User: The target is 4-oxalocrotonate tautomerase from an unclassified Mesorhizobium.

Target: MAFLRLPAAPVALRPPEPPPSGSPERISEPRRGGIRHNSREDIMPFVNIRIVKEVIAADPAGKKADIAKKVTAAIMDATGLSNDDVWVVFEEVNARDWYVGVTDVETLRKG

Starting binder: SLLLVMDVYISKMPESMTKRLISKLMKQLKKIALELSGNPNARIDVEVEVEEDEDELSIRFVVTAIVPEEEEQ

The predicted pose of the binder on its target:
Amino acid sequence: MAFLRLPAAPVALRPPEPPPSGSPERISEPRRGGIRHNSREDIMPFVNIRIVKEVIAADPAGKKADIAKKVTAAIMDATGLSNDDVWVVFEEVNARDWYVGVTDVETLRKG
Amino acid sequence: SLLLVMDVYISKMPESMTKRLISKLMKQLKKIALELSGNPNARIDVEVEVEEDEDELSIRFVVTAIVPEEEEQ
Repeated sequence: MAFLRLPAAPVALRPPEPPPSGSPERISEPRRGGIRHNSREDIMPFVNIRIVKEVIAADPAGKKADIAKKVTAAIMDATGLSNDDVWVVFEEVNARDWYVGVTDVETLRKG
Repeated sequence: SLLLVMDVYISKMPESMTKRLISKLMKQLKKIALELSGNPNARIDVEVEVEEDEDELSIRFVVTAIVPEEEEQ
């Protein structure tokens, strides 16, 4: 399966590349407690979440924090990864900018 | 009518973890969507697509919350 096929969705559906460095400290001591193995690159989930902006409008920051916490916890539970191994990036999309076929979500939400 | 749409995309997953991840995350996403919808009668639908590209496995969840049809009639 190739993500280079012409999807109906905008280019923003492609996962962005992770930021270059989040926590470089303690890398100089990889054998401390035997925690750092070389398999980290094989298991580094990147999560991109698009959500209709109007759904979280009452508290965007709080809702995103809560969603990220719950999604990360589920991933950690399923995979055994640590909190720092999971990346979550949000993209809020206005309901009028999100289309299902030829009808935008703002219209669909009104009925 | 449509209450919300949420698209959750996870990349770079090993095949061995995919089943457990799908099961656990689907349950959590349904709870999140029900809470965000603000309507206890909302029907939550989660569509799951798994795509495999030789060295990478990607999982997409498309979550929608809709009002039951009797309210649209």

All structures and outcomes here are computed predictions, with no experiment to confirm them.

The first swap is K24N. Binder K24 touches target A78 and salt-bridges to D77. Does the variant gain or lose affinity?

Reply: Neither; predicted affinity is about the same, so the starting binder remains the reference. N24 touches target A78 and hydrogen-bonds to D77 and the A74 backbone, plausibly compensating for the lost bridge.

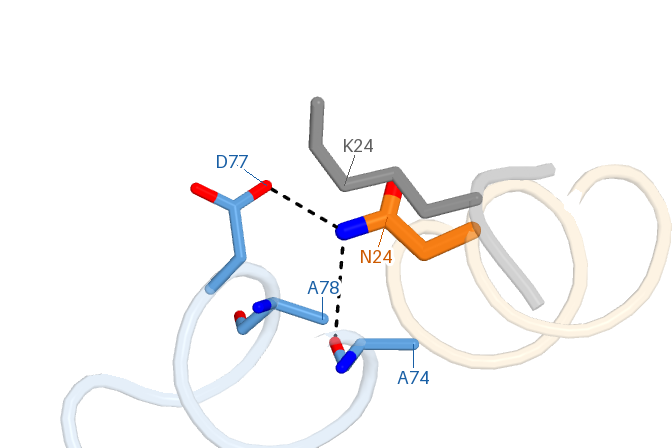
K24N beside target A74, D77 and A78, with the old side chain gray, the new one orange and target residues blue. In every panel, a dashed line is a polar contact in that particular model; some don't hold up in repeat predictions, and the text doesn't count them.

User: Evaluate M17H, L36F and E51F against the reference. M17 touches target I43 and T79, L36 meets target V55 and K63, and E51 has no steady contact.

Reply: The variant probably underperforms. F36 reaches target K63, D66, I67 and K70, but H17 disengages and binder I32 loses target I67. Those hydrophobic losses may outweigh the gains.

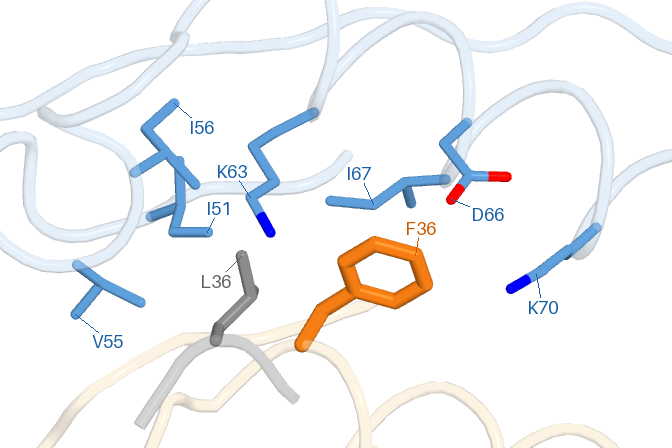
L36F with target V55, K63, D66, I67 and K70.

User: How do M17Y, I32W and S58E affect the bound state? M17 meets target I43 and T79, I32 meets target I67 and K70, and S58 has no partner.

Reply: It is predicted to be destabilised. Y17 touches target A78 and T79, while W32 keeps the old partners. Binder E35 loses its bridge to target K70, perhaps because the bulkier rings displace the helix.

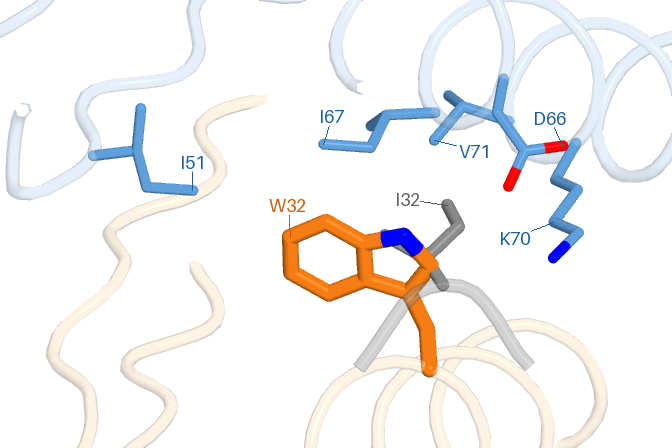
I32W beside target I67 and K70.

User: Stronger or weaker with D7Q, M13L and E35Y? D7 pairs backbones with target R50 and touches W98, M13 meets target P45, and E35 bridges to target K70 near D66.

Reply: Neither; predicted binding is comparable. Q7 keeps the backbone bond, L13 keeps target P45, and Y35 grazes target K63. Losing the bridge may be offset by relieving repulsion from target D66.

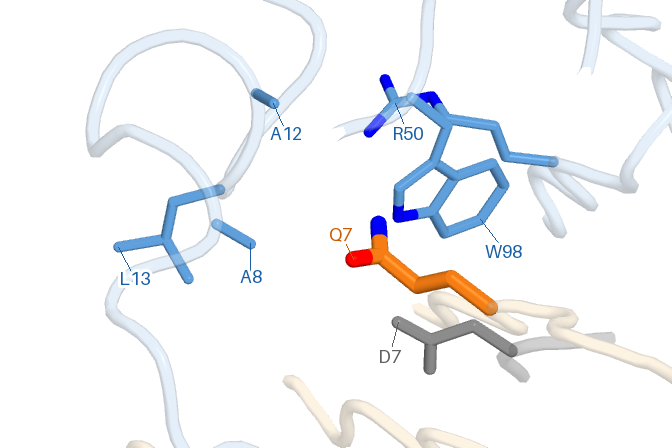
D7Q near target R50 and W98.

User: Does the binder hold on as well with L3G, M6L and E52K? L3's backbone bonds to target R109, M6 touches target I49 and I51, and E52 has no partner.

Reply: Yes, about as well in the prediction. G3 keeps the bond, which needs no side chain, and L6 retains target I51, apparently enough here.

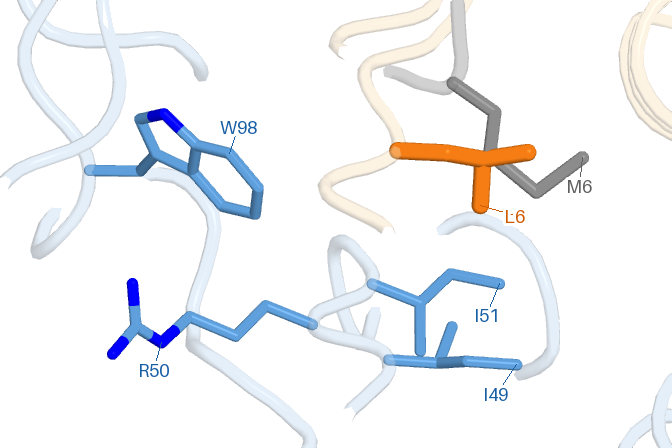
M6L beside target I49 and I51.

User: Does affinity rise or fall with M17Q, L21F and E52I? M17 touches target I43 and T79, L21 meets target I75 and A78, and E52 makes no lasting contact.

Reply: Predicted affinity falls. Q17 disengages, and F21 sits against target A78 and T79, away from I75. Poorer hydrophobic packing between the helices is a plausible cause.

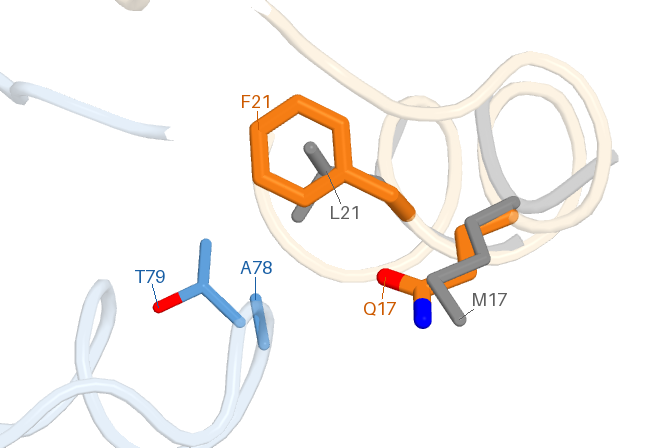
L21F and M17Q near target A78 and T79, with the old binder overlaid on the new pose.

User: How do L4W, V5F and Q28W compare with the reference? L4 touches target V55, V5 pairs with target V52 and touches W98, and Q28 meets target K70.

Reply: They probably do worse. The strand slides: W4 meets target I49, I51 and I67, and F5 pairs with target R50. W28 keeps target K70, but binder E35 loses its bridge there. Three large rings may be hard to accommodate.

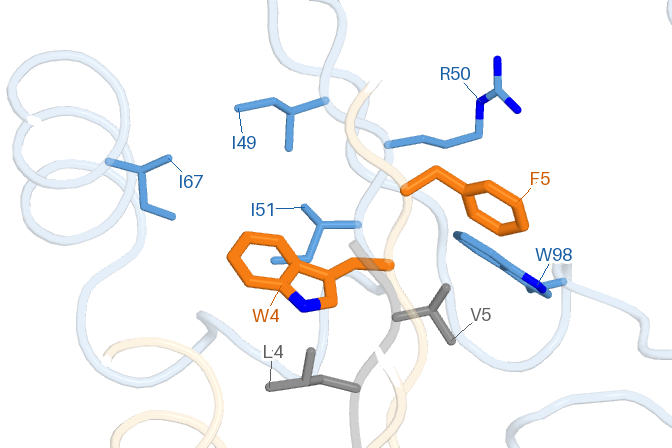
V5F and L4W with target I49, R50, I51, I67 and W98, old binder overlaid.

User: What does D7P do to the bound state? D7 pairs with target R50 and rests against W98.

Reply: It is predicted to stabilise it, and this variant becomes the reference. P7 pairs with target N48, shifting the strand register, or pairing alignment, by two residues. Binder M6 gains target V47, and binder Y9 gains target F46. Proline lacks a backbone NH, so it may disfavor the old pairing and promote a better-packed one.

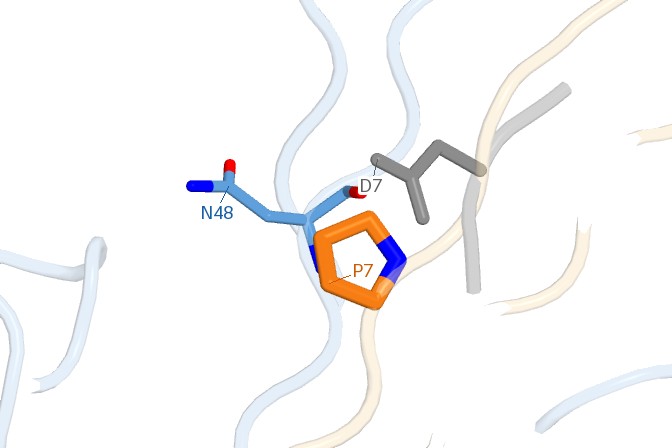
D7P beside target N48, old binder overlaid.

User: Would L4Y, P7Q and S11V make a stronger or weaker binder? L4 now touches target I49 and I51, P7 pairs with target N48, and S11 touches target I43 and bonds to D42's backbone.

Reply: Weaker, by prediction. Q7 pairs with target R50 and V11 with target F46, while Y4 moves to target V100 and V105. The original register returns, plausibly because the proline is gone.

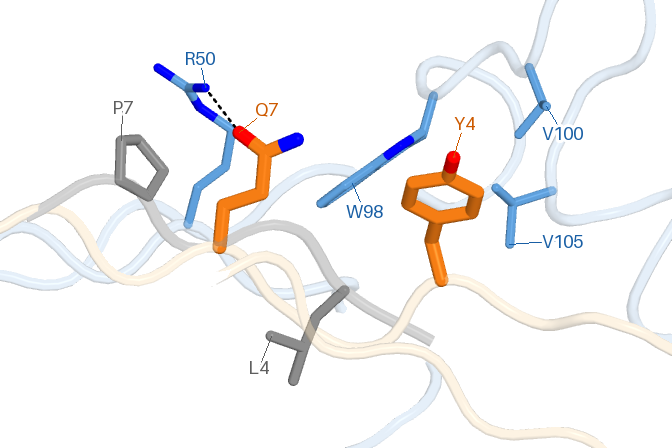
L4Y and P7Q with target R50, W98, V100 and V105, old binder overlaid.

User: Does it hold on as well with P7D, S11P and K24N? P7 pairs with target N48, S11 meets target D42 and I43, and K24 contacts target A74, D77 and A78.

Reply: Yes, and even better in the prediction, so all three swaps enter the reference. D7 keeps target N48 and adds a salt bridge to R50, P11 rests on target I43, and N24 hydrogen-bonds to target A74 and D77. P11 may preserve the shifted register while freeing position 7 for the bridge, though this round isolates no swap.

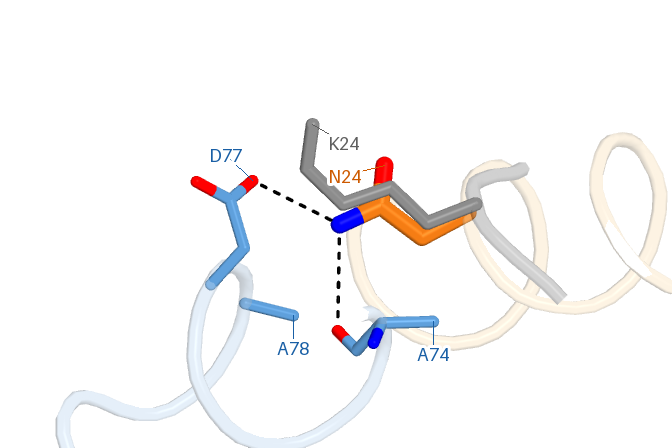
K24N with target A74, D77 and A78.

User: Does P11A gain or lose affinity? Binder P11 rests on target I43.

Reply: It loses a great deal of predicted affinity. A11 gains a backbone bond to target M44, but the pose moves, and binder L4, M6 and D7 lose target I49, V47 and the R50 bridge, respectively. Proline's rigidity seems to seat the whole strand.

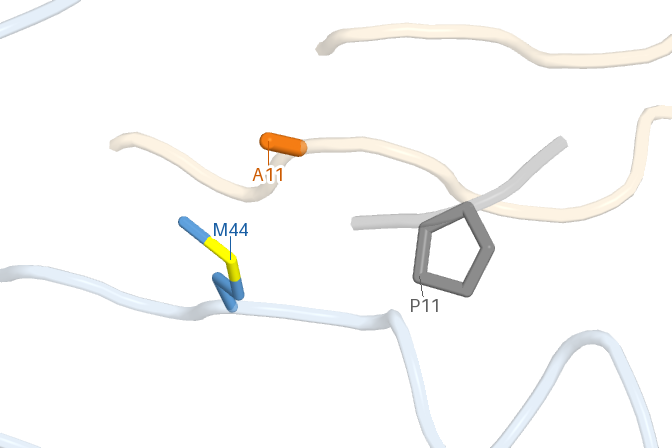
P11A beside target M44, old binder overlaid.

User: Evaluate L2V, D7E and E51D. L2 touches target W98, D7 pairs with target N48 and bridges to R50, and E51 has no partner.

Reply: This probably underperforms the reference. V2 keeps target W98 and E7 keeps the backbone bond, but the bridge and some strand packing disappear. Glutamate may be too long despite having the same charge.

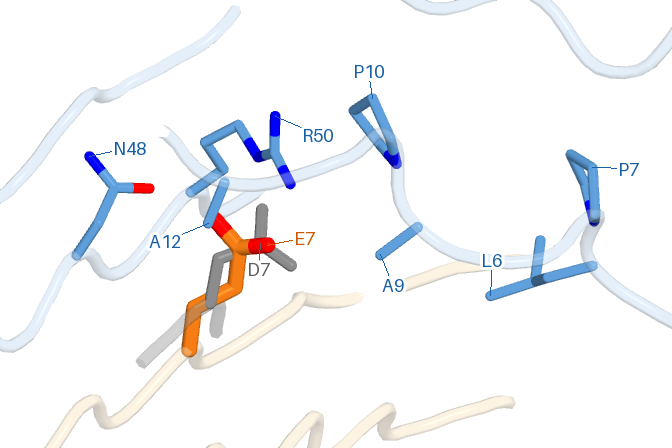
D7E near target N48 and R50.

User: How would you characterise D53I's impact on the bound state? D53 sits in a binder loop without steady target contact.

Reply: The modelled bound state is essentially unaltered, and the reference stays. I53 finds no partner either, which likely explains it.

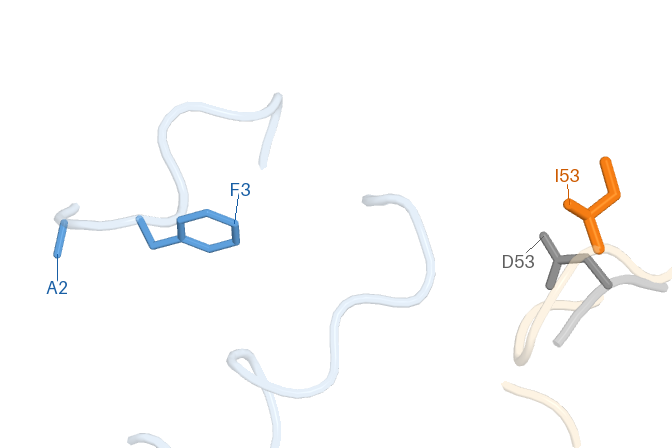
D53I with target A2 and F3.

User: Stronger or weaker with L3F, V5K and K31H? L3 pairs with target V52 and touches V55, V5 pairs with target R50 and touches W98, and K31 grazes target K70.

Reply: Predicted to be weaker. Both backbone bonds survive, but F3 trades target V55 for W98, V100 and V105, and H31 has no steady contact. K5 still touches target W98, though its charge may be unwelcome near R50.

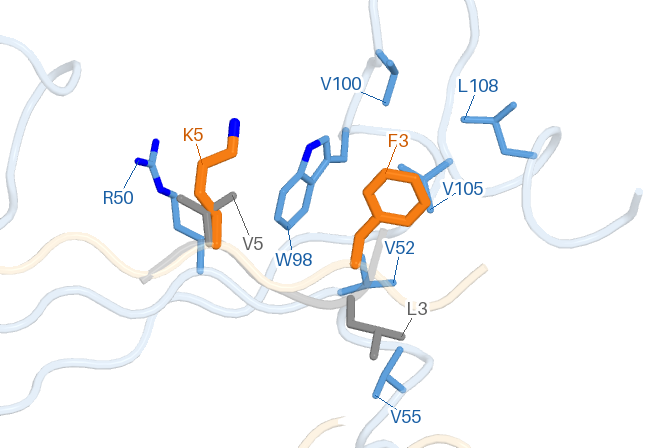
L3F and V5K with target R50, V52, V55, W98, V100 and V105.

User: Does it hold on as well with L21F, L25K and E70N? L21 touches target I75 and A78, L25 touches target V71 and A74, and E70 has no partner.

Reply: No, it is expected to hold on far less well. F21 adds target A74, K25 keeps only target V71, and binder M17 and R20 lose their packing. Placing a charge against a hydrophobic patch is a likely cost, though F21 may contribute.

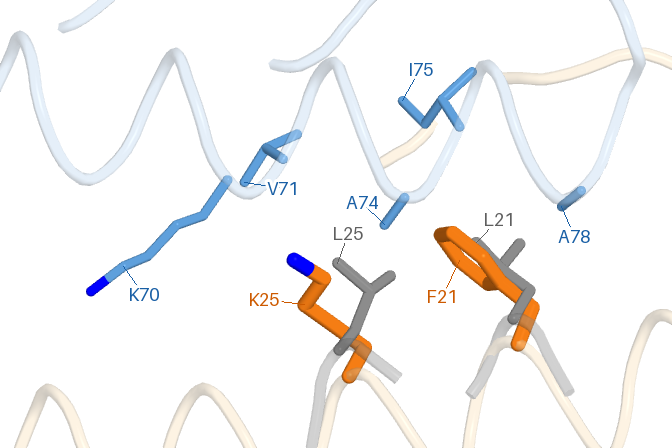
L21F and L25K beside target V71, A74, I75 and A78.

User: Is affinity gained or lost with Y9F, L25D and E70M? Y9 touches target R14 and pairs with F46, L25 meets target V71 and A74, and E70 makes no lasting contact.

Reply: Predicted affinity drops sharply. F9 keeps only its backbone bond, D25 merely brushes target A74 and A78, and the bridge to target R50 breaks. Charge at binder position 25 again looks unsuitable, but the missing tyrosine hydroxyl could also matter.

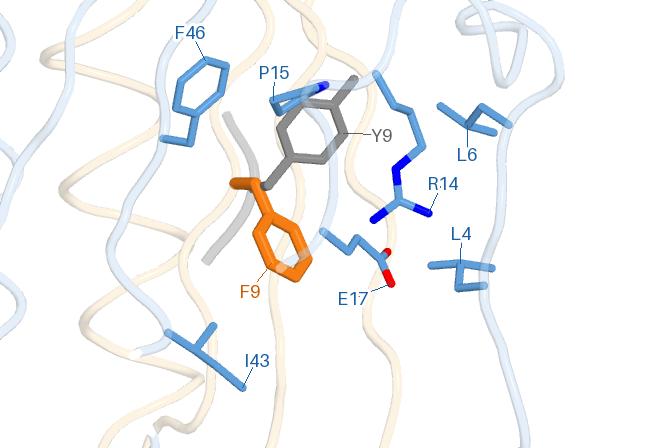
Y9F near target R14 and F46.

User: Which design comes out best, and what does this target want?

Reply: The round ten design, predicted to bind far better than the start while differing only by S11P and K24N: SLLLVMDVYIPKMPESMTKRLISNLMKQLKKIALELSGNPNARIDVEVEVEEDEDELSIRFVVTAIVPEEEEQ

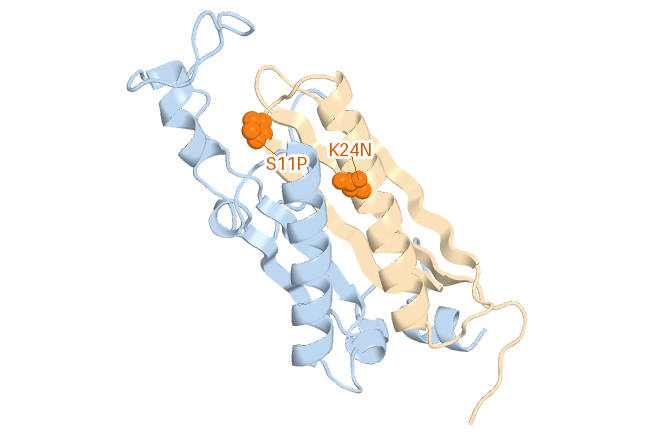
The final complex, target pale blue and binder pale orange, with side chains that differ from the start as orange spheres.

The predictions favor a binder strand whose L3, V5, D7 and Y9 pair with target V52, R50, N48 and F46. Hydrophobic side chains at binder positions 4, 6 and 8 cover target V47, I49 and I51, while those at 2 and 5 meet target W98. Proline at 11 has the clearest individual support, and aspartate at 7 supplies a salt bridge.

Along the binder helix, they favor methionine at 17 and aliphatic residues at 21, 25, 32 and 36. Position 24, beside target D77, accepts lysine or asparagine.

They disfavor losing P11 and, on evidence from combined swaps only, charge at 25, lysine at 5, glutamate at 7, polar replacements at 17, and aromatic rings in place of aliphatic interface residues.